Interviewer: The target is the molybdopterin synthase sulfur carrier subunit: MSVHVKYFASLREAMGRSHDDIPFTTTITVTEVWKHATQNMQKPDRLLVAVNQEYASFDKEVCDGDEVAFFPPVTGG

The starting nanobody is: EVQLVESGGGLVQPGGSLTLSCAASGSISKIFNMAWYRQAPGKKRELVAGFDSGGDPGYMDSVKGRFTISRDNAKNSVYLQMNSLRAEDTAVYYCTALVVARGGGGIFEYWGQGTLVTVSS

Backbone model:
Amino acid sequence: MSVHVKYFASLREAMGRSHDDIPFTTTITVTEVWKHATQNMQKPDRLLVAVNQEYASFDKEVCDGDEVAFFPPVTGG
Amino acid sequence: EVQLVESGGGLVQPGGSLTLSCAASGSISKIFNMAWYRQAPGKKRELVAGFDSGGDPGYMDSVKGRFTISRDNAKNSVYLQMNSLRAEDTAVYYCTALVVARGGGGIFEYWGQGTLVTVSS
Repeated sequence: MSVHVKYFASLREAMGRSHDDIPFTTTITVTEVWKHATQNMQKPDRLLVAVNQEYASFDKEVCDGDEVAFFPPVTGG
Repeated sequence: EVQLVESGGGLVQPGGSLTLSCAASGSISKIFNMAWYRQAPGKKRELVAGFDSGGDPGYMDSVKGRFTISRDNAKNSVYLQMNSLRAEDTAVYYCTALVVARGGGGIFEYWGQGTLVTVSS
């Protein structure tokens, strides 16, 4: 089916959209989800990600139907 | 449903202090994250303070050392202690939360109505 991508807060504002759905064809990493969803936009430093409501690394594998949520980094911290 | 309510804003002189509070209420399964943003007139909202994935606080550079974020998980609340206030801190301060509501459907972003902080002599 698809992978459900969400963007929050200042990232949502920078993207100009709150979500994307990308086709699921095979298991891919969060990094690959980012590249497909954002059309290879430069990833912000220390960008946070959650998969299915759990914090994850960008190496985590993503499956059909997963929710992948991206959060802006905390500045200065 | 889920609601965020800020309080603690007001008028204060430069060098003064304020404590902002925010409580999340409603049918909440999980609060994934809470943070403080602010928006000054004519500017974009900016992240002031928040927590990373390990629960450690982080701050924007201009407030580091002056502001302290904390939270009380039992009360679903987040606080912002603001010390050594300056005129440039004048803004509407917003609490935000990323929440999984009871009954689900994923992570959703909620915002409070805002509380005004005015720093003026």

All structures and shifts in binding here are computed predictions, unconfirmed by measurement.

How would you characterise the impact of the binder changes F108I/E109A on the bound state?

Designer: It is predicted to be destabilised. In the binder's CDR3, E109 rests against target F8, hydrogen-bonds to the backbone of target A9 and forms a salt bridge with target R12, while F108 only grazes target K6 and F8. The variant has no reliable pose. Alanine cannot make glutamate's polar contacts, a plausible cause, though the two changes aren't separated.

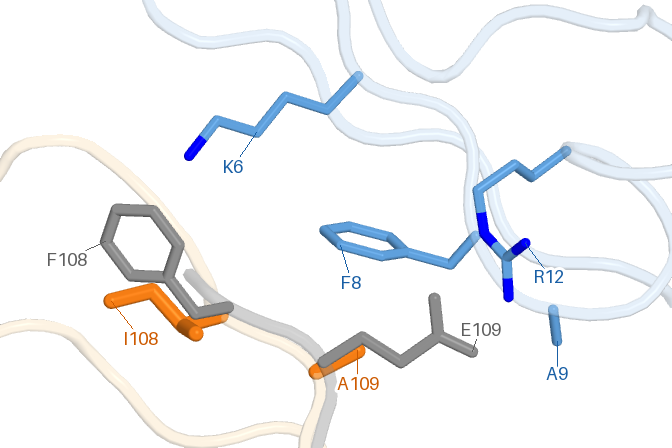
F108I/E109A laid onto the parent's pose near target K6, F8, A9 and R12, with old side chains gray, new ones orange and target residues blue. Dashes in these pictures mark polar contacts in a single prediction; the discussion ignores those that don't recur across predictions.

Interviewer: Characterise the binding outcome of F32R/G58N.

Designer: Impaired binding, by prediction. F32 in CDR1 nestles among target A50, Q53, E54, Y55 and F71, whereas G58 in CDR2 just skims target V74 and T75. The variant can't be placed with confidence. A charged arginine may suit that partly aromatic patch poorly, but G58N could also contribute.

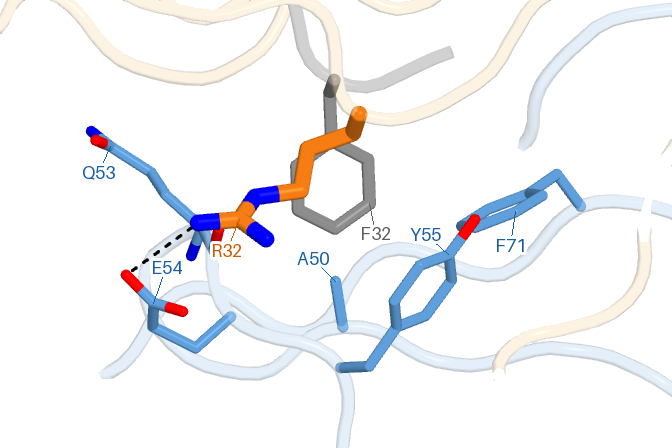
F32R beside target A50, Q53, E54, Y55 and F71.

Interviewer: Describe how the G50L variant binds compared with the parent sequence.

Designer: It is expected to bind more weakly. Binder G50, in CDR2, lies just within reach of target V74. No dependable pose emerges with leucine, so I can only infer that there is too little room for its side chain.

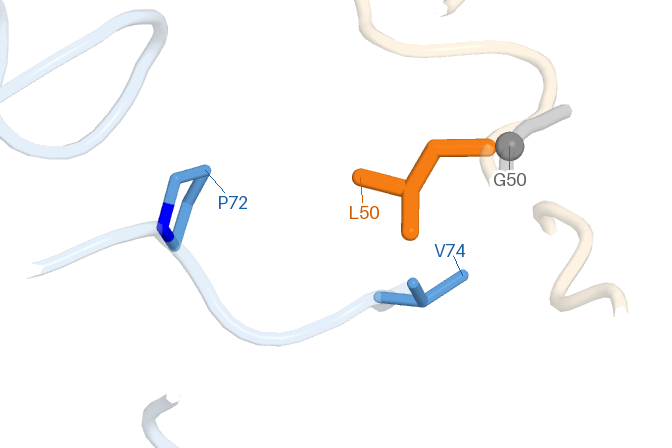
G50L near target P72 and V74.

Interviewer: Can you tell me whether S53I/I107Y improves or worsens binding?

Designer: It worsens it in the prediction. S53 in CDR2 leans on target Y55. I107 in CDR3 fits against target F8 and Q53 while its backbone hydrogen-bonds to the target's strand residues K6 and E67. Both replacements are larger and might crowd these contacts, but the new arrangement is uncertain.

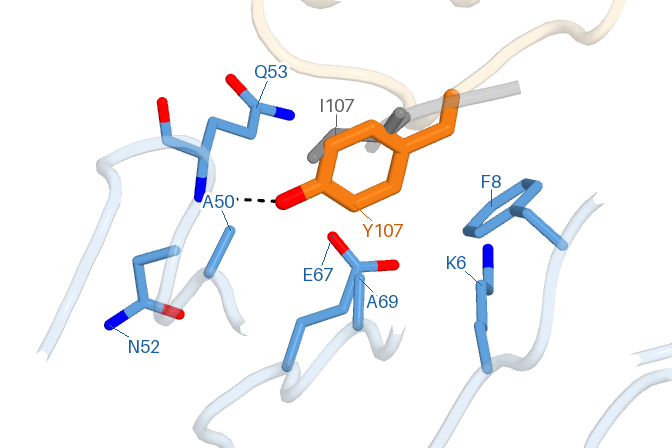
I107Y among target K6, F8, Q53 and E67.

Interviewer: What's the likely effect of F108W/E109Q?

Designer: A loss in predicted binding, with no trustworthy pose. Glutamine keeps the shape of binder E109 but lacks the charge that pairs with target R12. Tryptophan adds bulk where binder F108 hardly meets target K6 and F8. Either could be responsible.

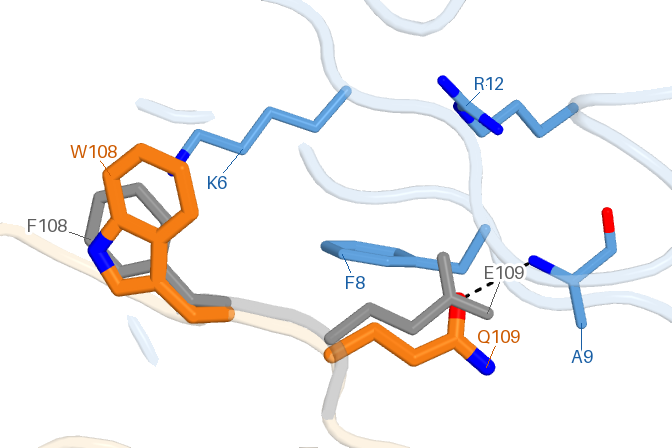
F108W/E109Q with target K6, F8, A9 and R12.

Interviewer: How does E109W alter the way the binder recognises the target?

Designer: Modelled recognition worsens, and here the position is tested alone. Tryptophan could in principle lie against target F8, but it cannot form the salt bridge to R12 on the target's helix. Its placement is unresolved, yet the result suggests that greasy bulk is no substitute for glutamate's polar contacts.

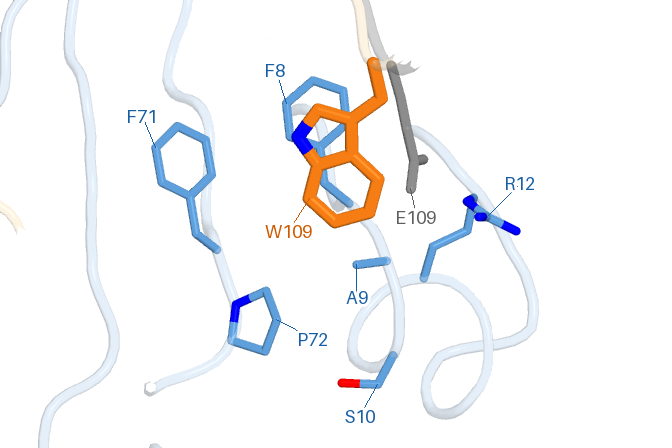
E109W laid onto the parent's pose near target F8, A9, R12 and F71.

Interviewer: What does D56R/P57T do to the bound state?

Designer: It is predicted to stabilise it, so this variant becomes the parent sequence. Neither CDR2 position holds a steady target contact before or after, so the contacts don't explain the gain. Reversing a charge and removing a rigid proline might alter the loop's preferred shape, but that is conjecture.

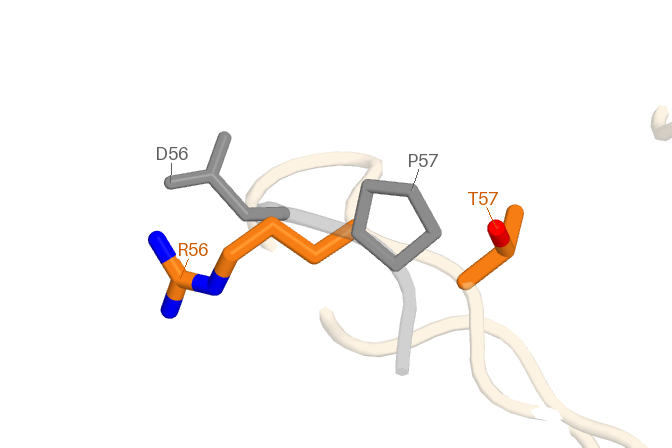
D56R/P57T, with no target residue close enough to be drawn.

Interviewer: What is the binding outcome of T57S/L98Y?

Designer: Severely impaired binding is predicted. L98 in CDR3 sits against F8 and F71, two aromatic residues on the target's strands, while binder T57 has no lasting contact. The variant finds no convincing pose. I suspect tyrosine is too large and polar for that hydrophobic spot, although T57S isn't ruled out.

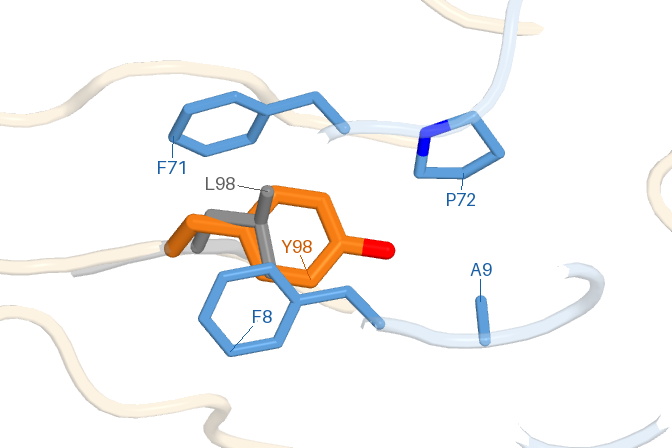
L98Y beside target F8, A9, F71 and P72.

Interviewer: How does the Y59I variant bind compared with the parent sequence?

Designer: More tightly, as modelled, and the change is carried forward. Y59 in CDR2 has a backbone hydrogen bond with target G76 in the starting design, but in the current parent it only brushes target G76 and G77. Isoleucine makes no steady contact itself, yet binder R56 now settles against target T75, so the benefit may be indirect.

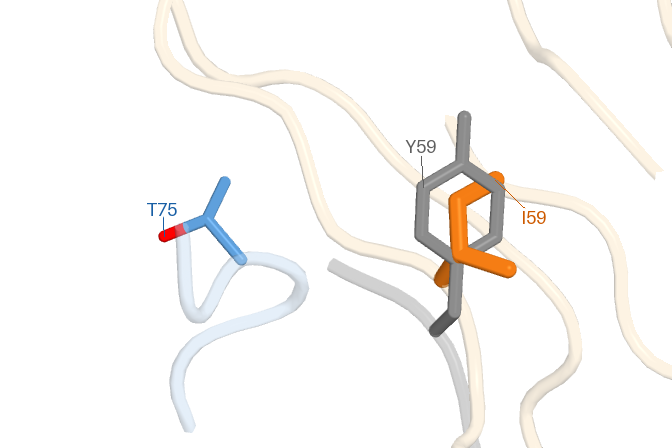
Y59I with target T75.

Interviewer: Does F32Q improve or worsen binding?

Designer: It worsens predicted binding sharply. In this parent, binder F32 presses against target A50, Q53 and Y55, with a backbone hydrogen bond to that tyrosine. Glutamine gives no reliable pose. Since it could still offer the same backbone bond, the missing aromatic ring is the likelier cause.

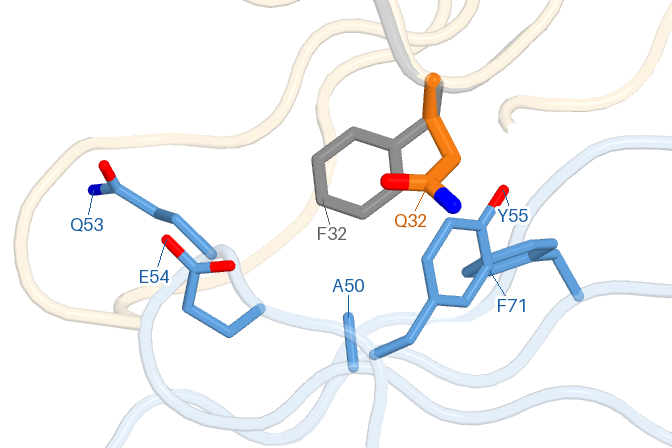
F32Q laid onto the parent's pose among target A50, Q53, E54, Y55 and F71.

Interviewer: What effect would you expect from K30Y/E109I?

Designer: I'd expect a large loss in binding. K30 in CDR1 forms a salt bridge with target E54 and a hydrogen bond to the backbone of target Q53, much as binder E109 does with target R12 and A9. The variant's pose is unclear, but neither replacement is charged, so losing both salt bridges is a reasonable explanation. The share due to K30Y is unknown.

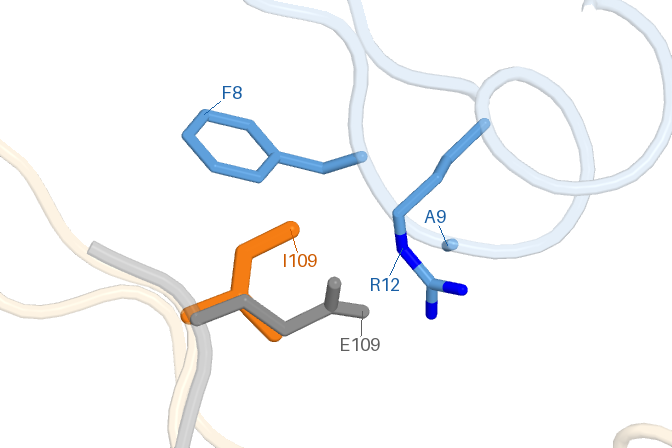
E109I laid onto the parent's pose near target F8, A9 and R12.

Interviewer: How does N33I alter recognition of the target?

Designer: Recognition is computed to worsen. N33 in CDR1 lies against target V74 in the parent, whereas isoleucine lies against target F71. Binder A35 also loses its contact with target V74, and binder R56 its contact with target T75. The new hydrophobic contact seems to come at the expense of the hold on the target's tail.

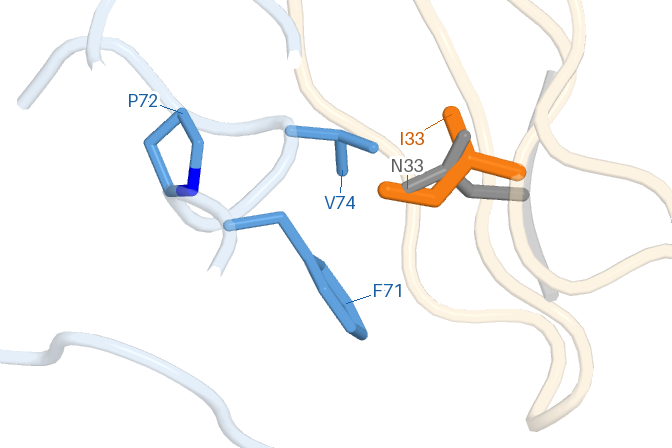
N33I near target F71, P72 and V74.

Interviewer: How would you characterise the impact of G106V on the bound state?

Designer: The modelled bound state is destabilised. G106 in CDR3 makes only glancing contact with target K6, Q53 and E67. Valine rests on target E67, and binder G105 gains a backbone hydrogen bond to target Q53, so the contacts alone don't account for the loss. Perhaps the loop needs glycine's flexibility, or a greasy group is unwelcome beside the target's acid.

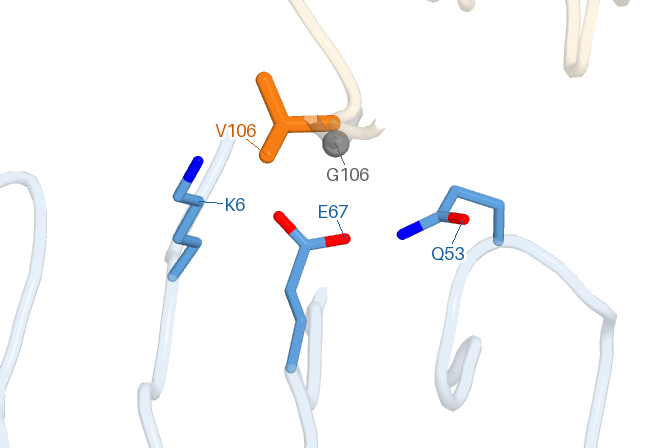
G106V beside target K6, Q53 and E67.

Interviewer: Characterise the binding outcome of F51I/G106I.

Designer: Greatly impaired binding is predicted, with no settled pose. In the parent, binder F51 sits at the fringe of target V74 and T75, and binder G106 at the fringe of target K6, Q53 and E67. Isoleucine branches close to the backbone, like valine, and may restrict CDR3 similarly, while F51I might disturb CDR2.

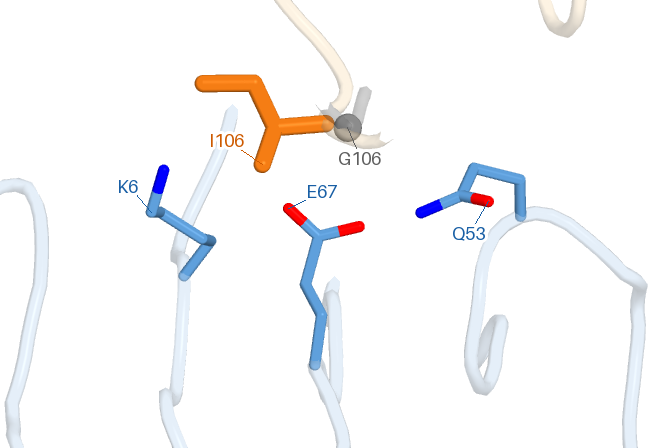
G106I beside target K6, Q53 and E67.

Interviewer: Describe how T57Y/F108E binds compared with the parent sequence.

Designer: It is predicted to bind about as well, so the parent stays. Binder position 57 only skims target T75 with either residue. Glutamate at binder position 108 replaces faint contacts with target K6 and F8 by a salt bridge to that lysine. The pair brings no net gain, possibly because the bridge only repays the cost of shedding water.

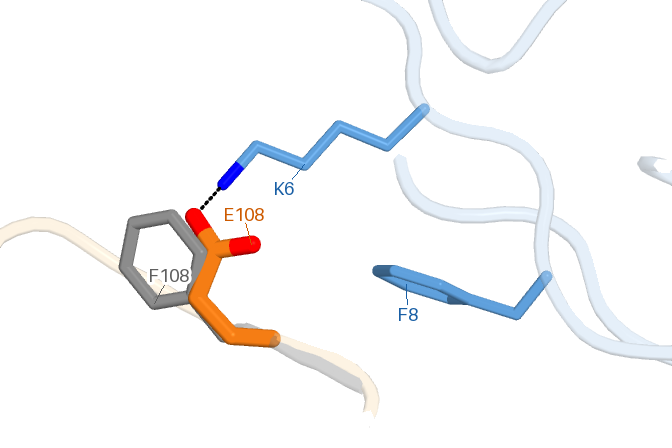
F108E near target K6 and F8.

Interviewer: Can you tell me whether N33Q/M34Y improves or worsens binding?

Designer: It improves it in the prediction, and both changes join the parent sequence. Binder Q33 keeps the contact with target V74, adds one with target F71 and hydrogen-bonds to the backbone of target P72. Binder position 34 scarcely reaches target V74 either way. Glutamine's extra length and polar tip offer a plausible explanation, though M34Y may contribute.

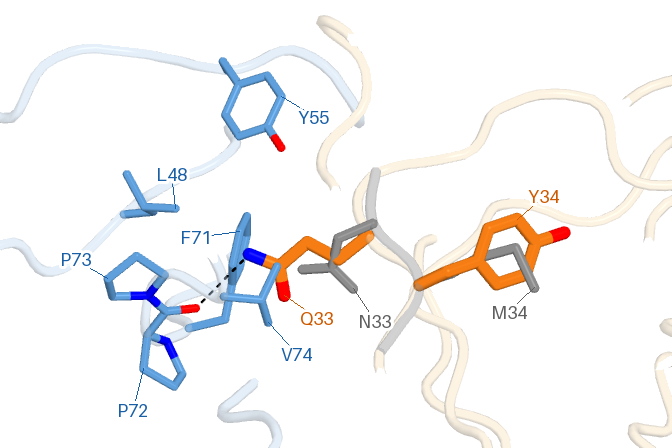
N33Q/M34Y with target Y55, F71, P72 and V74.

Interviewer: How does Q33N/I107P alter the way the binder recognises the target?

Designer: Predicted recognition becomes far worse, and no pose is credible. Shortening binder Q33 presumably gives up its reach to target F71 and P72. Proline has no backbone amide hydrogen and constrains the chain, so it could disrupt binder I107's hydrogen bonds to target K6 and E67, along with its fit against target F8 and Q53.

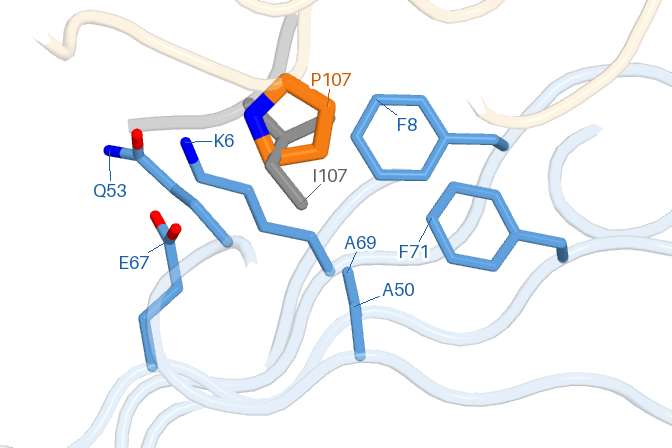
I107P among target K6, F8, Q53 and E67.

Interviewer: Which design ranks highest overall?

Designer: The one carrying N33Q/M34Y/D56R/P57T/Y59I, which has a confidently modelled interface and is predicted to bind far better than the start. Its sequence is: EVQLVESGGGLVQPGGSLTLSCAASGSISKIFQYAWYRQAPGKKRELVAGFDSGGRTGIMDSVKGRFTISRDNAKNSVYLQMNSLRAEDTAVYYCTALVVARGGGGIFEYWGQGTLVTVSS

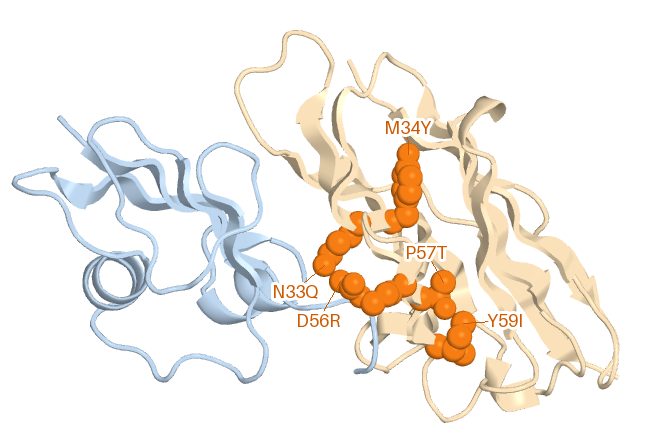
The whole final complex, with the target pale blue, the binder pale orange and the side chains that differ from the start as orange spheres.

Interviewer: What does this target want from a binder?

Designer: The predictions favor a closely fitted hydrophobic centre. That means an aromatic ring at binder position 32 against target A50, Q53 and Y55, and moderately sized aliphatic side chains at binder positions 98 and 107 over target F8. The backbone of binder I107 should stay available to target K6 and E67, with binder V100 alongside on target Q53.

Around that centre they favor complementary charges: binder E109 with target R12, binder K30 with target E54, and the binder's framework R45 with target E13. Of these, only E109 is tested alone.

Along the target's tail, they favor a long polar side chain such as glutamine at binder position 33, accompanied by Y34. Binder A35 and L47 meet target V74, and binder D52 and R56 meet target T75. The CDR2 combination of R56, T57 and I59 is preferred even though the latter two make little direct contact.

They argue against replacing binder F32 with a polar residue, removing the charge of E109, or putting branched hydrophobic side chains at binder positions 33, 50 or 106. On the weaker evidence of paired changes, they also disfavor tyrosine at binder positions 98 and 107, and proline at 107.